Designing a nanobody against a DUF2007 domain

A binder that meets an exposed β-strand edge has to satisfy backbone hydrogen bonds while accommodating whatever side chains project beside them. On the DUF2007 domain-containing protein from Actinomycetes bacterium, those side chains were a mixture of acidic, basic and hydrophobic groups, with a glycine-rich loop nearby. The problem for a nanobody was to cover the nonpolar surface without leaving polar groups stripped of water and short of partners.

The target sequence was: MDDWVVVEVARSEPEAELLCSVLRGAGIECLPRLTNSGAGAGDGLGTVGAHDIMVSTQDAQDAREILHEPR

The starting nanobody (VHH) was: DVQLVESGGGLVQPGGSLRLSCAASGDISSIDGTGWYRQAPGKQRELVATIHSSGRRGYADSVKGRFTISRDNAKNTVYLQMNSLRPEDTAVYYCNADEEIGEYRYRFYWGQGTLVTVSS

This is the structural model for those sequences.
Amino acid sequence: MDDWVVVEVARSEPEAELLCSVLRGAGIECLPRLTNSGAGAGDGLGTVGAHDIMVSTQDAQDAREILHEPR
Amino acid sequence: DVQLVESGGGLVQPGGSLRLSCAASGDISSIDGTGWYRQAPGKQRELVATIHSSGRRGYADSVKGRFTISRDNAKNTVYLQMNSLRPEDTAVYYCNADEEIGEYRYRFYWGQGTLVTVSS
Repeated sequence: MDDWVVVEVARSEPEAELLCSVLRGAGIECLPRLTNSGAGAGDGLGTVGAHDIMVSTQDAQDAREILHEPR
Repeated sequence: DVQLVESGGGLVQPGGSLRLSCAASGDISSIDGTGWYRQAPGKQRELVATIHSSGRRGYADSVKGRFTISRDNAKNTVYLQMNSLRPEDTAVYYCNADEEIGEYRYRFYWGQGTLVTVSS
């Protein structure tokens, strides 16, 4: 078992693959997870097909810094 | 702890079908979602399908229309029906389960994997 945190939410599968590719290029393992938020969870996005971008807890800070850099 | 055991993999010709099973045991009352990921040699692990405890399902674009995820609550078993199989579906298929353990924090549980080979 592993503990993972959401560091970003992608709107589509191609966006999720792009974000994961960036993280993996920096040596960070990335696991996309299909969200259930479109069923009225109240956490913001609410779109079918959205992906949570998951990284291990120990990589969370580095991942957030990488994803917030200009591309 | 949660334990997941996959079965149903094997060798199949293109256009064929397989049904994968994932039996869950242990402290499963807190599981929010169950699903399937797959990993082909030399590639990263990719999402295939999920089913939420509410019954909501999701699929990767590459498998929509060909794969169906379902759940038998009485058996604590999740199934992946794979139809119209293609050589690019060849991979080790992993069952996973996730548990929300905090705000935006999840614990993932993984099975050992079951191999699916699609070749002529």

All structures and all verdicts on binding here came from computation, not measurement. Residues are numbered sequentially along each chain, not by an antibody scheme, and belong to the nanobody unless marked as the target's.

In the starting model, CDR3 ran alongside the target's first strand, with Y104, Y106 and F108 making backbone hydrogen bonds to target V6, W4 and D2, respectively. CDR2 met target N36, and framework residues touched target L31, P32 and L34 and the helical target residues E13 and R24. Each mutant was made from the current lead, initially this design, and compared with it.

R107→E ranked worse and was dropped. The CDR3 arginine had rested against target M1 and formed a salt bridge with target D3, whereas the mutant could not be placed reliably on the target. Glutamate would put a negative charge beside the acidic target D2 and D3, so repulsion in place of attraction was a likely cause.

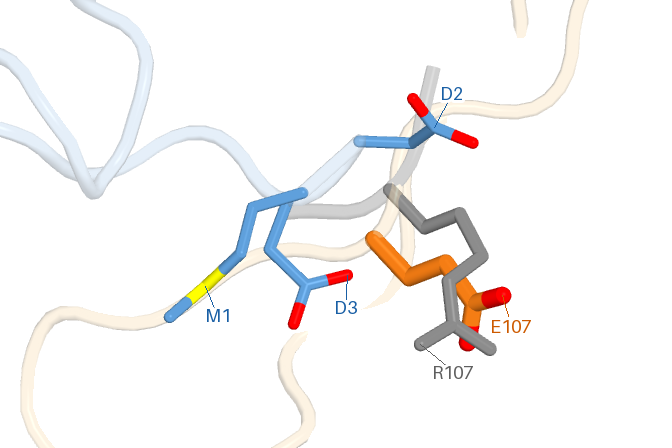
R107→E beside target M1, D2 and D3, with the old side chain in gray, the new one in orange and target residues in blue. These views use one predicted model apiece and draw its polar contacts as dashes; some don't hold up in repeat predictions, and the text doesn't count them.

F108→L outperformed the starting design in silico and became the current lead. Phenylalanine had lain against target W4, L31 and M54, and leucine kept the contacts with target W4 and M54. Elsewhere, D32 gained a hydrogen bond to target N36 and R56 gained one to the backbone of target T35, while Q44 lost its bond to target R24. The smaller hydrophobic side chain may have let the nanobody settle more comfortably against this patch.

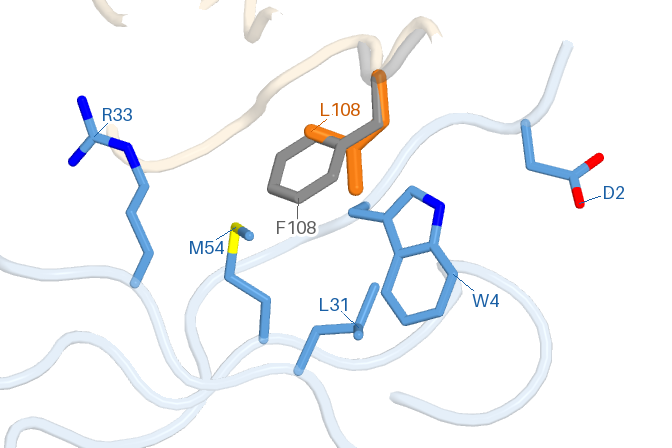
F108→L among target D2, W4, L31, R33 and M54.

With H52→F in CDR2, computed binding went up, and the substitution was kept. Histidine had touched target N36 and hydrogen-bonded to it. Phenylalanine gave up that bond but lay against both target L34 and N36, and R56 lost its bond to target T35. A larger, nonpolar ring covering the target leucine was apparently worth more than the polar contacts it cost.

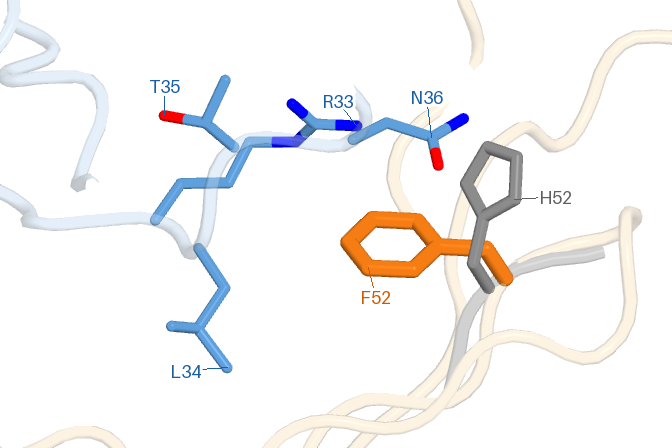
H52→F beside target R33, L34, T35 and N36.

R105→I ranked about the same as the current lead and was not adopted. Arginine had formed a salt bridge with target D3 and leaned on target V5, while isoleucine only grazed target W4 and V5. This salt bridge seemed dispensable, as ion pairs can be when water competes for both charges.

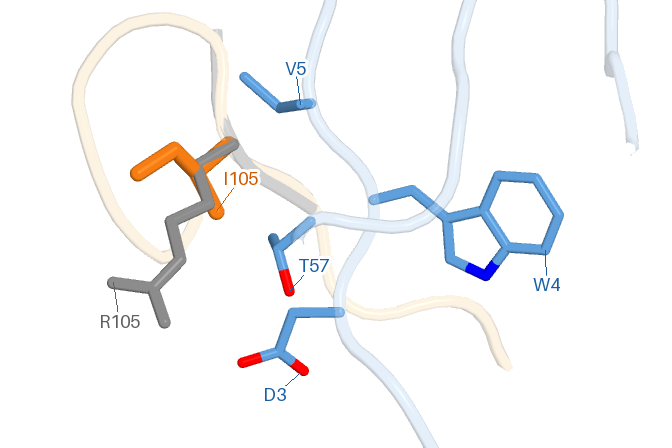
R105→I with target D3, W4, V5 and T57.

Y106→E/R107→L/L108→F was a far poorer predicted binder and was discarded. In the current lead, Y106 had covered target V6, R33 and M54, R107 had paired with target D3, and L108 had touched target W4 and M54. The mutant yielded no dependable model of the complex. Replacing an aromatic ring with an acid while removing a neighboring positive charge plausibly disrupted the strand pairing, but the blame could not be assigned to any one substitution.

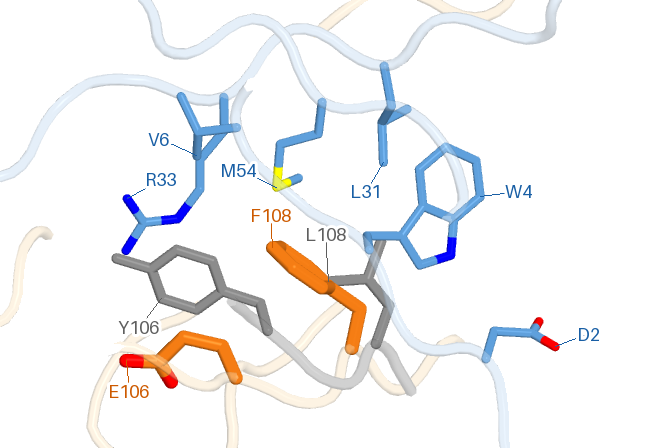
L108→F and Y106→E laid onto the earlier design's pose, with target D2, W4, V6, L31, R33 and M54.

D98→Y was computed to be unfavorable, so the aspartate stayed. It had formed a salt bridge with target R33, whereas tyrosine pressed against target R33 and M54 without a charge pair. F52 gained contact with target T35, and D32 lost its hydrogen bond to target N36. The added contacts did not pay off, possibly because the ring was too bulky for this spot at the base of CDR3.

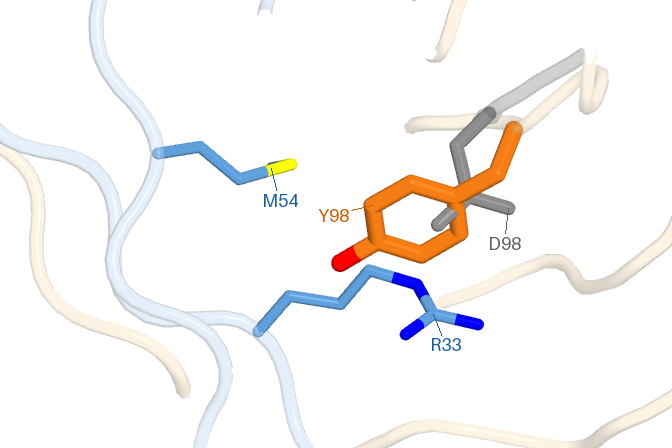
D98→Y next to target R33 and M54.

R57→I left computed binding essentially unchanged, and the current lead stood. Neither side chain made a lasting contact with the target, which fit the indifference of this CDR2 position to losing its charge.

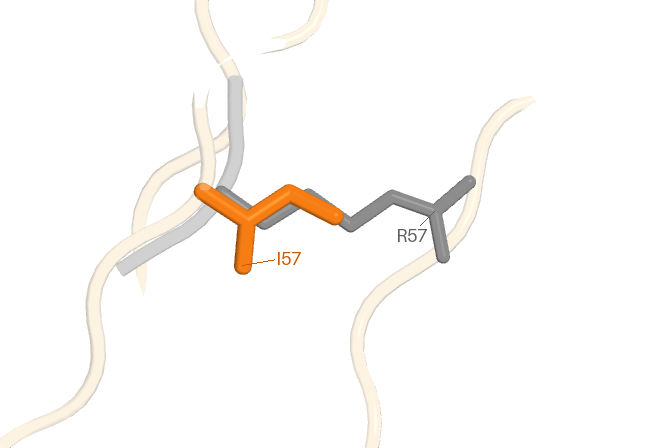
R57→I, with no target residue near enough to be drawn.

Y106→I performed on a par with the current lead in silico and was not carried forward. Isoleucine preserved the backbone hydrogen bond with target W4 and the contacts with target R33 and M54, but lost the tyrosine's contact with target V6 and its hydrogen bond to target R33. Elsewhere, D32 let go of target R33 and N36, and R105 of target V5, while S54 bonded to target N36 and F52 reached target T35. A hydrophobic residue suited to a β-strand appeared sufficient here, even without a ring.

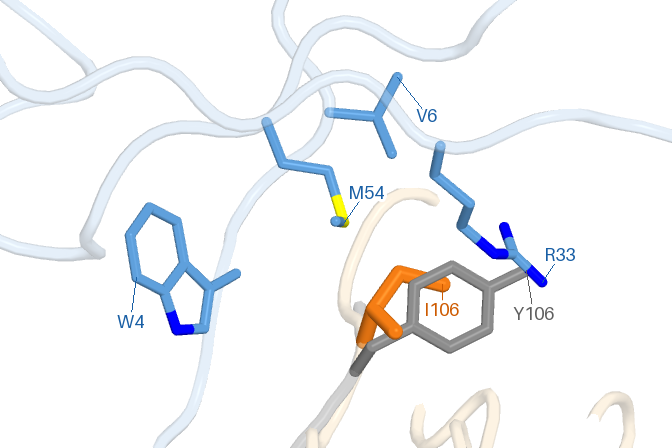
Y106→I among target W4, V6, R33 and M54.

G33→A/R57→I/R105→I ranked better, and all three substitutions entered the current lead. The new alanine in CDR1 brushed target R33, where glycine had made no lasting contact. Position 57 remained out of contact, I105 traded the arginine's salt bridge with target D3 for light contact with target W4 and V5, and R56 regained its bond to the backbone of target T35. Since each isoleucine had been neutral alone, alanine was the likeliest contributor, perhaps by restricting a flexible backbone. It was never tested alone, however, so a combined effect remained possible.

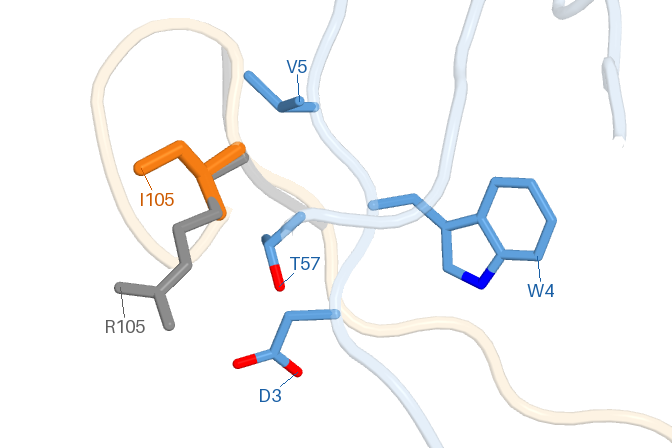
R105→I, one of this mutant's substitutions, with target D3, W4, V5 and T57.

E99→R made no appreciable difference to the ranking and was set aside. Neither residue engaged the target steadily, so the charge reversal had no direct partner. R107 and Y109 both lost contact with target M1, suggesting that those contacts mattered little.

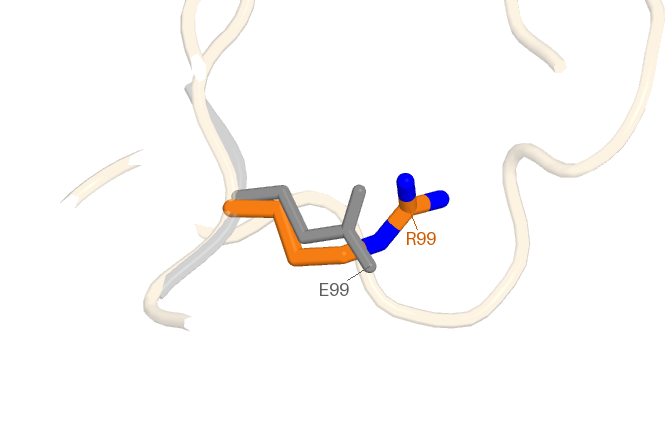
E99→R, with no target residue within drawing distance.

Computed binding went down sharply with F52→T, and phenylalanine was retained. Its ring had spanned target L34, T35 and N36, while threonine reached only target N36. D61 also lost its close contact with target E13, and gains between R45 and target E29 and between I105 and target V5 did not compensate. Together with the histidine comparison, this pointed to a need for a broad nonpolar surface over target L34.

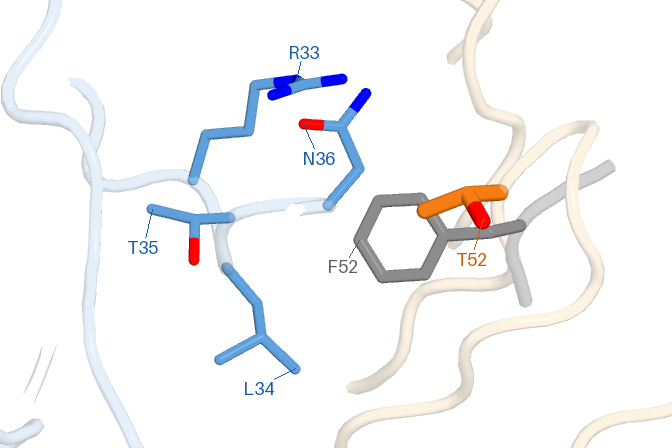
F52→T beside target R33, L34, T35 and N36.

D98→N gave a better predicted binder, which became the current lead. The salt bridge with target R33 disappeared, leaving asparagine in only glancing contact with target R33 and M54. L47 came against target R33, Y106 lost its hydrogen bond to that residue, and Y109 lost contact with target M1. One interpretation was that a partly buried carboxylate cost more in lost hydration than its salt bridge returned. Tyrosine had also removed the charge yet ranked worse, so the preference seemed to be for a neutral residue close to aspartate in size.

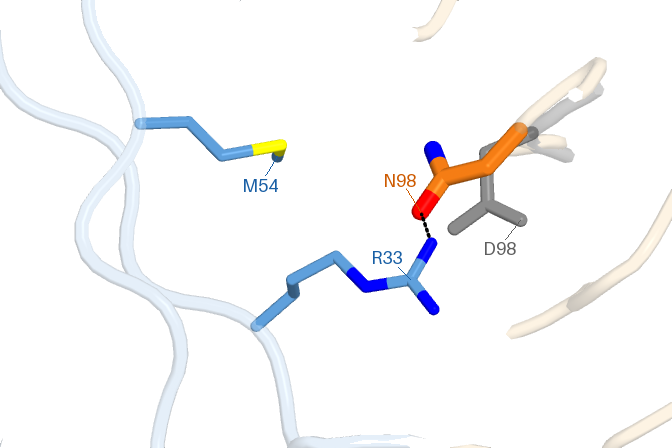
D98→N next to target R33 and M54.

R56→N underperformed in silico and was not kept. Arginine had hydrogen-bonded to the backbone of target T35. Asparagine instead bonded to the backbone and side chain of target N36 and touched target A39 and G40, while S54 gained a bond to target N36 and F52 a contact with target T35. These richer contacts did not explain the poorer result.

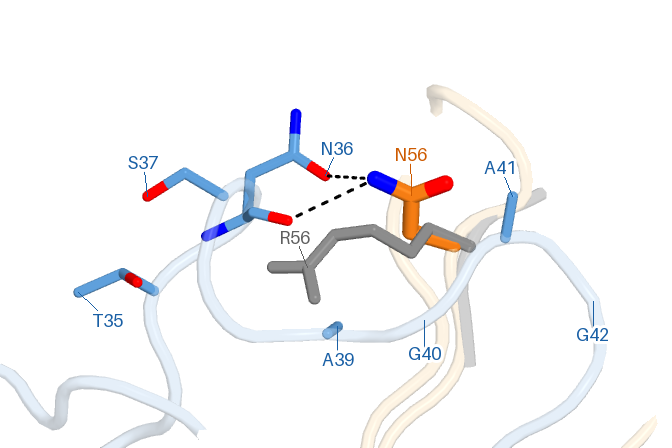
R56→N beside target T35, N36, S37, A39, G40, A41 and G42.

Y59→I was computed to be neutral, leaving the current lead in place. Tyrosine had rested on target G44, whereas isoleucine made no persistent contact, and T50 came against target L34. The contact with the glycine-rich loop was probably minor or easily offset.

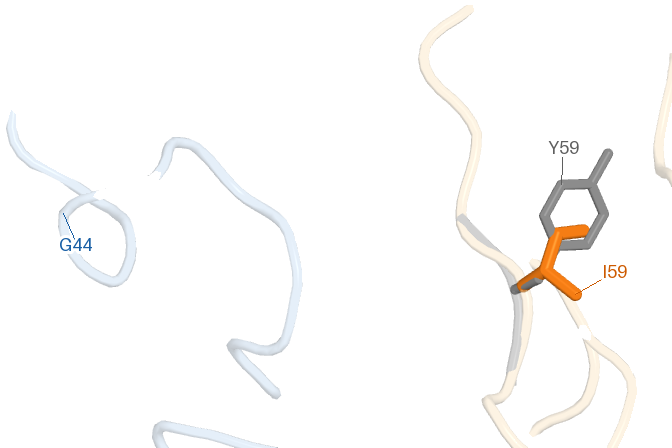
Y59→I near target G44.

Y104→W ranked level with the current lead and was not taken up. Tryptophan kept both the backbone hydrogen bond and the side-chain contact with target V6, and extended to target V9. The extra nonpolar surface brought no evident return, consistent with tyrosine already supplying what this position needed.

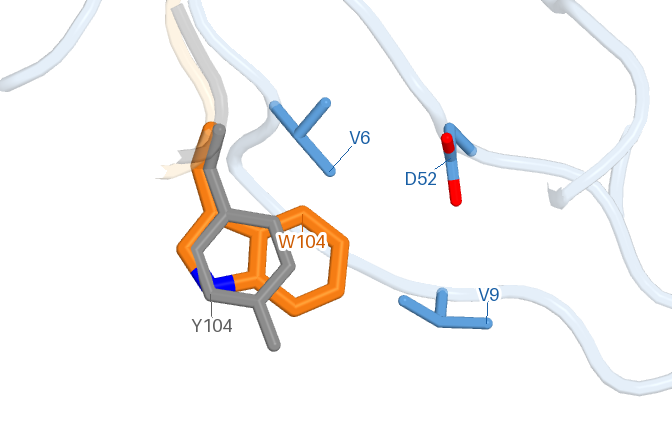
Y104→W with target V6, V9 and D52.

I105→L ranked far worse and was rejected. Isoleucine had lightly touched target W4 and V5, but in the mutant the nanobody shifted on the target, leaving leucine skimming target T47 and V48. The β-branched isoleucine may have helped hold CDR3 in an extended strand. Arginine also lacks that branch and had been tolerated, though it had a salt bridge with target D3 that leucine could not make. The light contacts alone did not account for so large a drop.

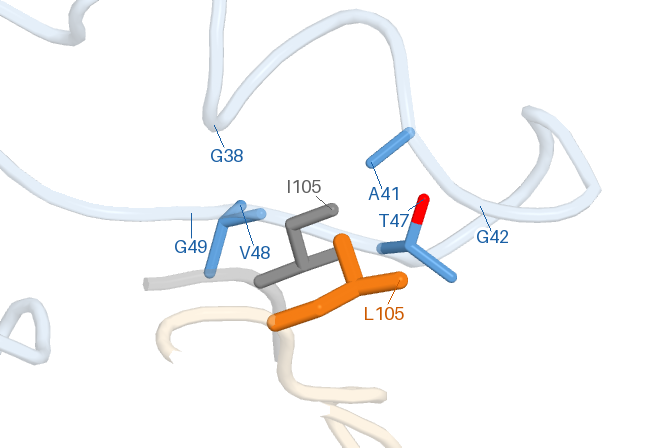
I105→L, with the old binder laid onto the new pose, near target G38, A41, G42, T47, V48 and G49.

Y106→D was computed to be strongly unfavorable, and tyrosine stayed. It had paired with the backbone of target W4 and covered target V6 and R33, whereas no trustworthy binding arrangement emerged with aspartate. A short, charged side chain with little tendency to form strands probably suited this largely nonpolar patch poorly, despite the nearby target arginine. That reading agreed with the tolerance of isoleucine and with the poor showing of the triple mutant containing glutamate here.

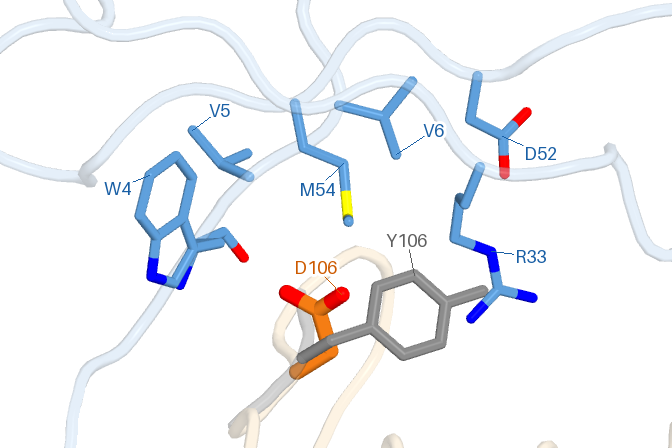
Y106→D laid onto the earlier design's pose, with target W4, V5, V6, R33, D52 and M54.

G58→L/Y104→L/L108→F underperformed by a wide margin in silico, and none of its substitutions was kept. L58 pressed on target L34, which glycine had scarcely reached, and L104 preserved the tyrosine's contacts with target V6. F108 added target L31 and R33 to the contacts leucine had made. Elsewhere, R45, Y109 and W110 gained contacts with target E29, M1 and D2, respectively, while L47 parted from target R33 and R56 from target T35. Added bulk at 58 and 108 might have disturbed the fit, and phenylalanine had earlier ranked below leucine at 108, but the individual effects were not separated here.

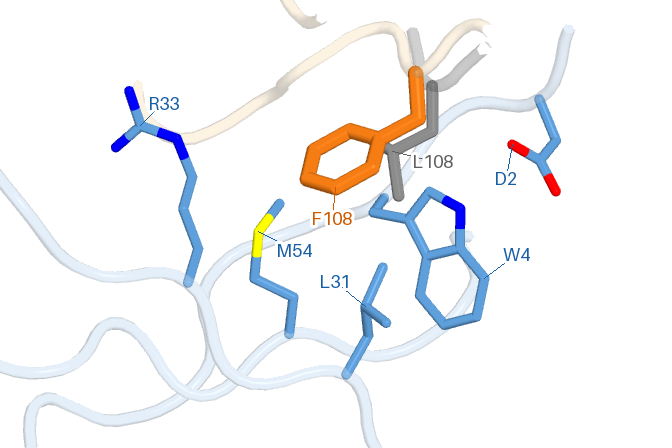
L108→F among target D2, W4, L31, R33 and M54.

With Y59→F, computed binding held steady, and the current lead was unchanged. Removing the hydroxyl exchanged the contact with target G44 for a faint one with target L34, and D32 gained a hydrogen bond to target N36. As with isoleucine, the tyrosine appeared replaceable.

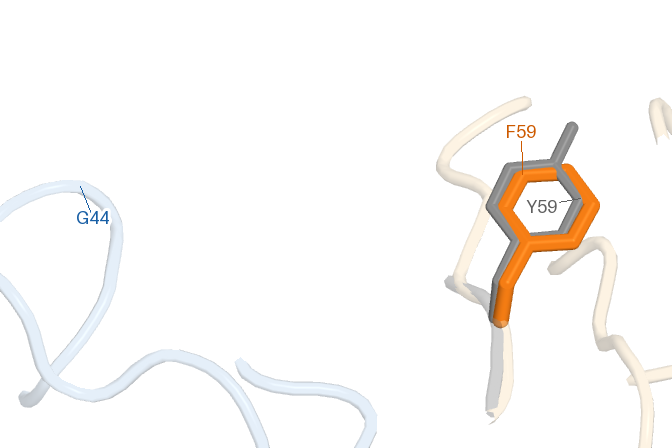
Y59→F near target G44.

The best design overall carried G33→A/H52→F/R57→I/D98→N/R105→I/F108→L. It ranked far better than the starting nanobody, and its interface was predicted with confidence.

Its sequence was: DVQLVESGGGLVQPGGSLRLSCAASGDISSIDATGWYRQAPGKQRELVATIFSSGRIGYADSVKGRFTISRDNAKNTVYLQMNSLRPEDTAVYYCNANEEIGEYIYRLYWGQGTLVTVSS

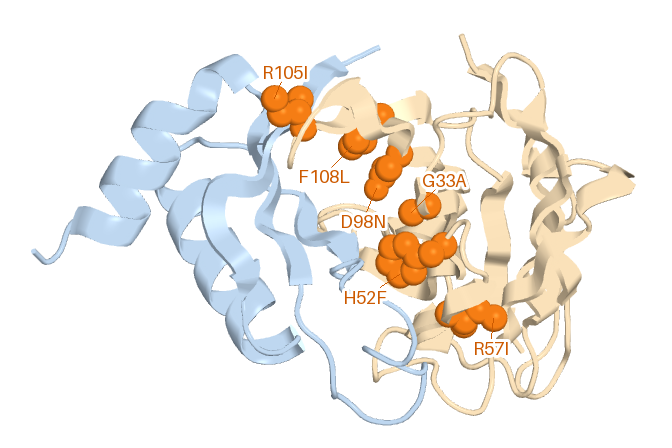
The whole final complex, with the target in pale blue, the nanobody in pale orange and the side chains that differ from the start as orange spheres.

Taken together, the predictions favored a binder that extended the target's sheet, with CDR3 positions 104, 106 and 108 pairing with the backbone of target V6, W4 and D2. Hydrophobic side chains suited this strand: tyrosine or tryptophan at 104, tyrosine or isoleucine at 106, and leucine in preference to phenylalanine at 108, against target W4 and M54. Between them, isoleucine or arginine served at 105, and arginine at 107 complemented target D3. Away from the strand, the predictions favored phenylalanine at 52 over target L34 and N36, a small neutral asparagine at 98 beside target R33, arginine over asparagine at 56 and, less certainly, alanine at 33. Framework residues Y37, L47 and W110 lined the target stretch from L31 to L34 but were not varied, while positions 57, 59 and 99 tolerated the substitutions tried.

The predictions argued against acidic residues at 106 or 107, leucine at 105, a small polar residue at 52 and a bulky ring at 98. Extra contacts and salt bridges were unreliable guides on their own, and computed binding was best served by preserving the strand pairing and matching the size and polarity of the side chains around it.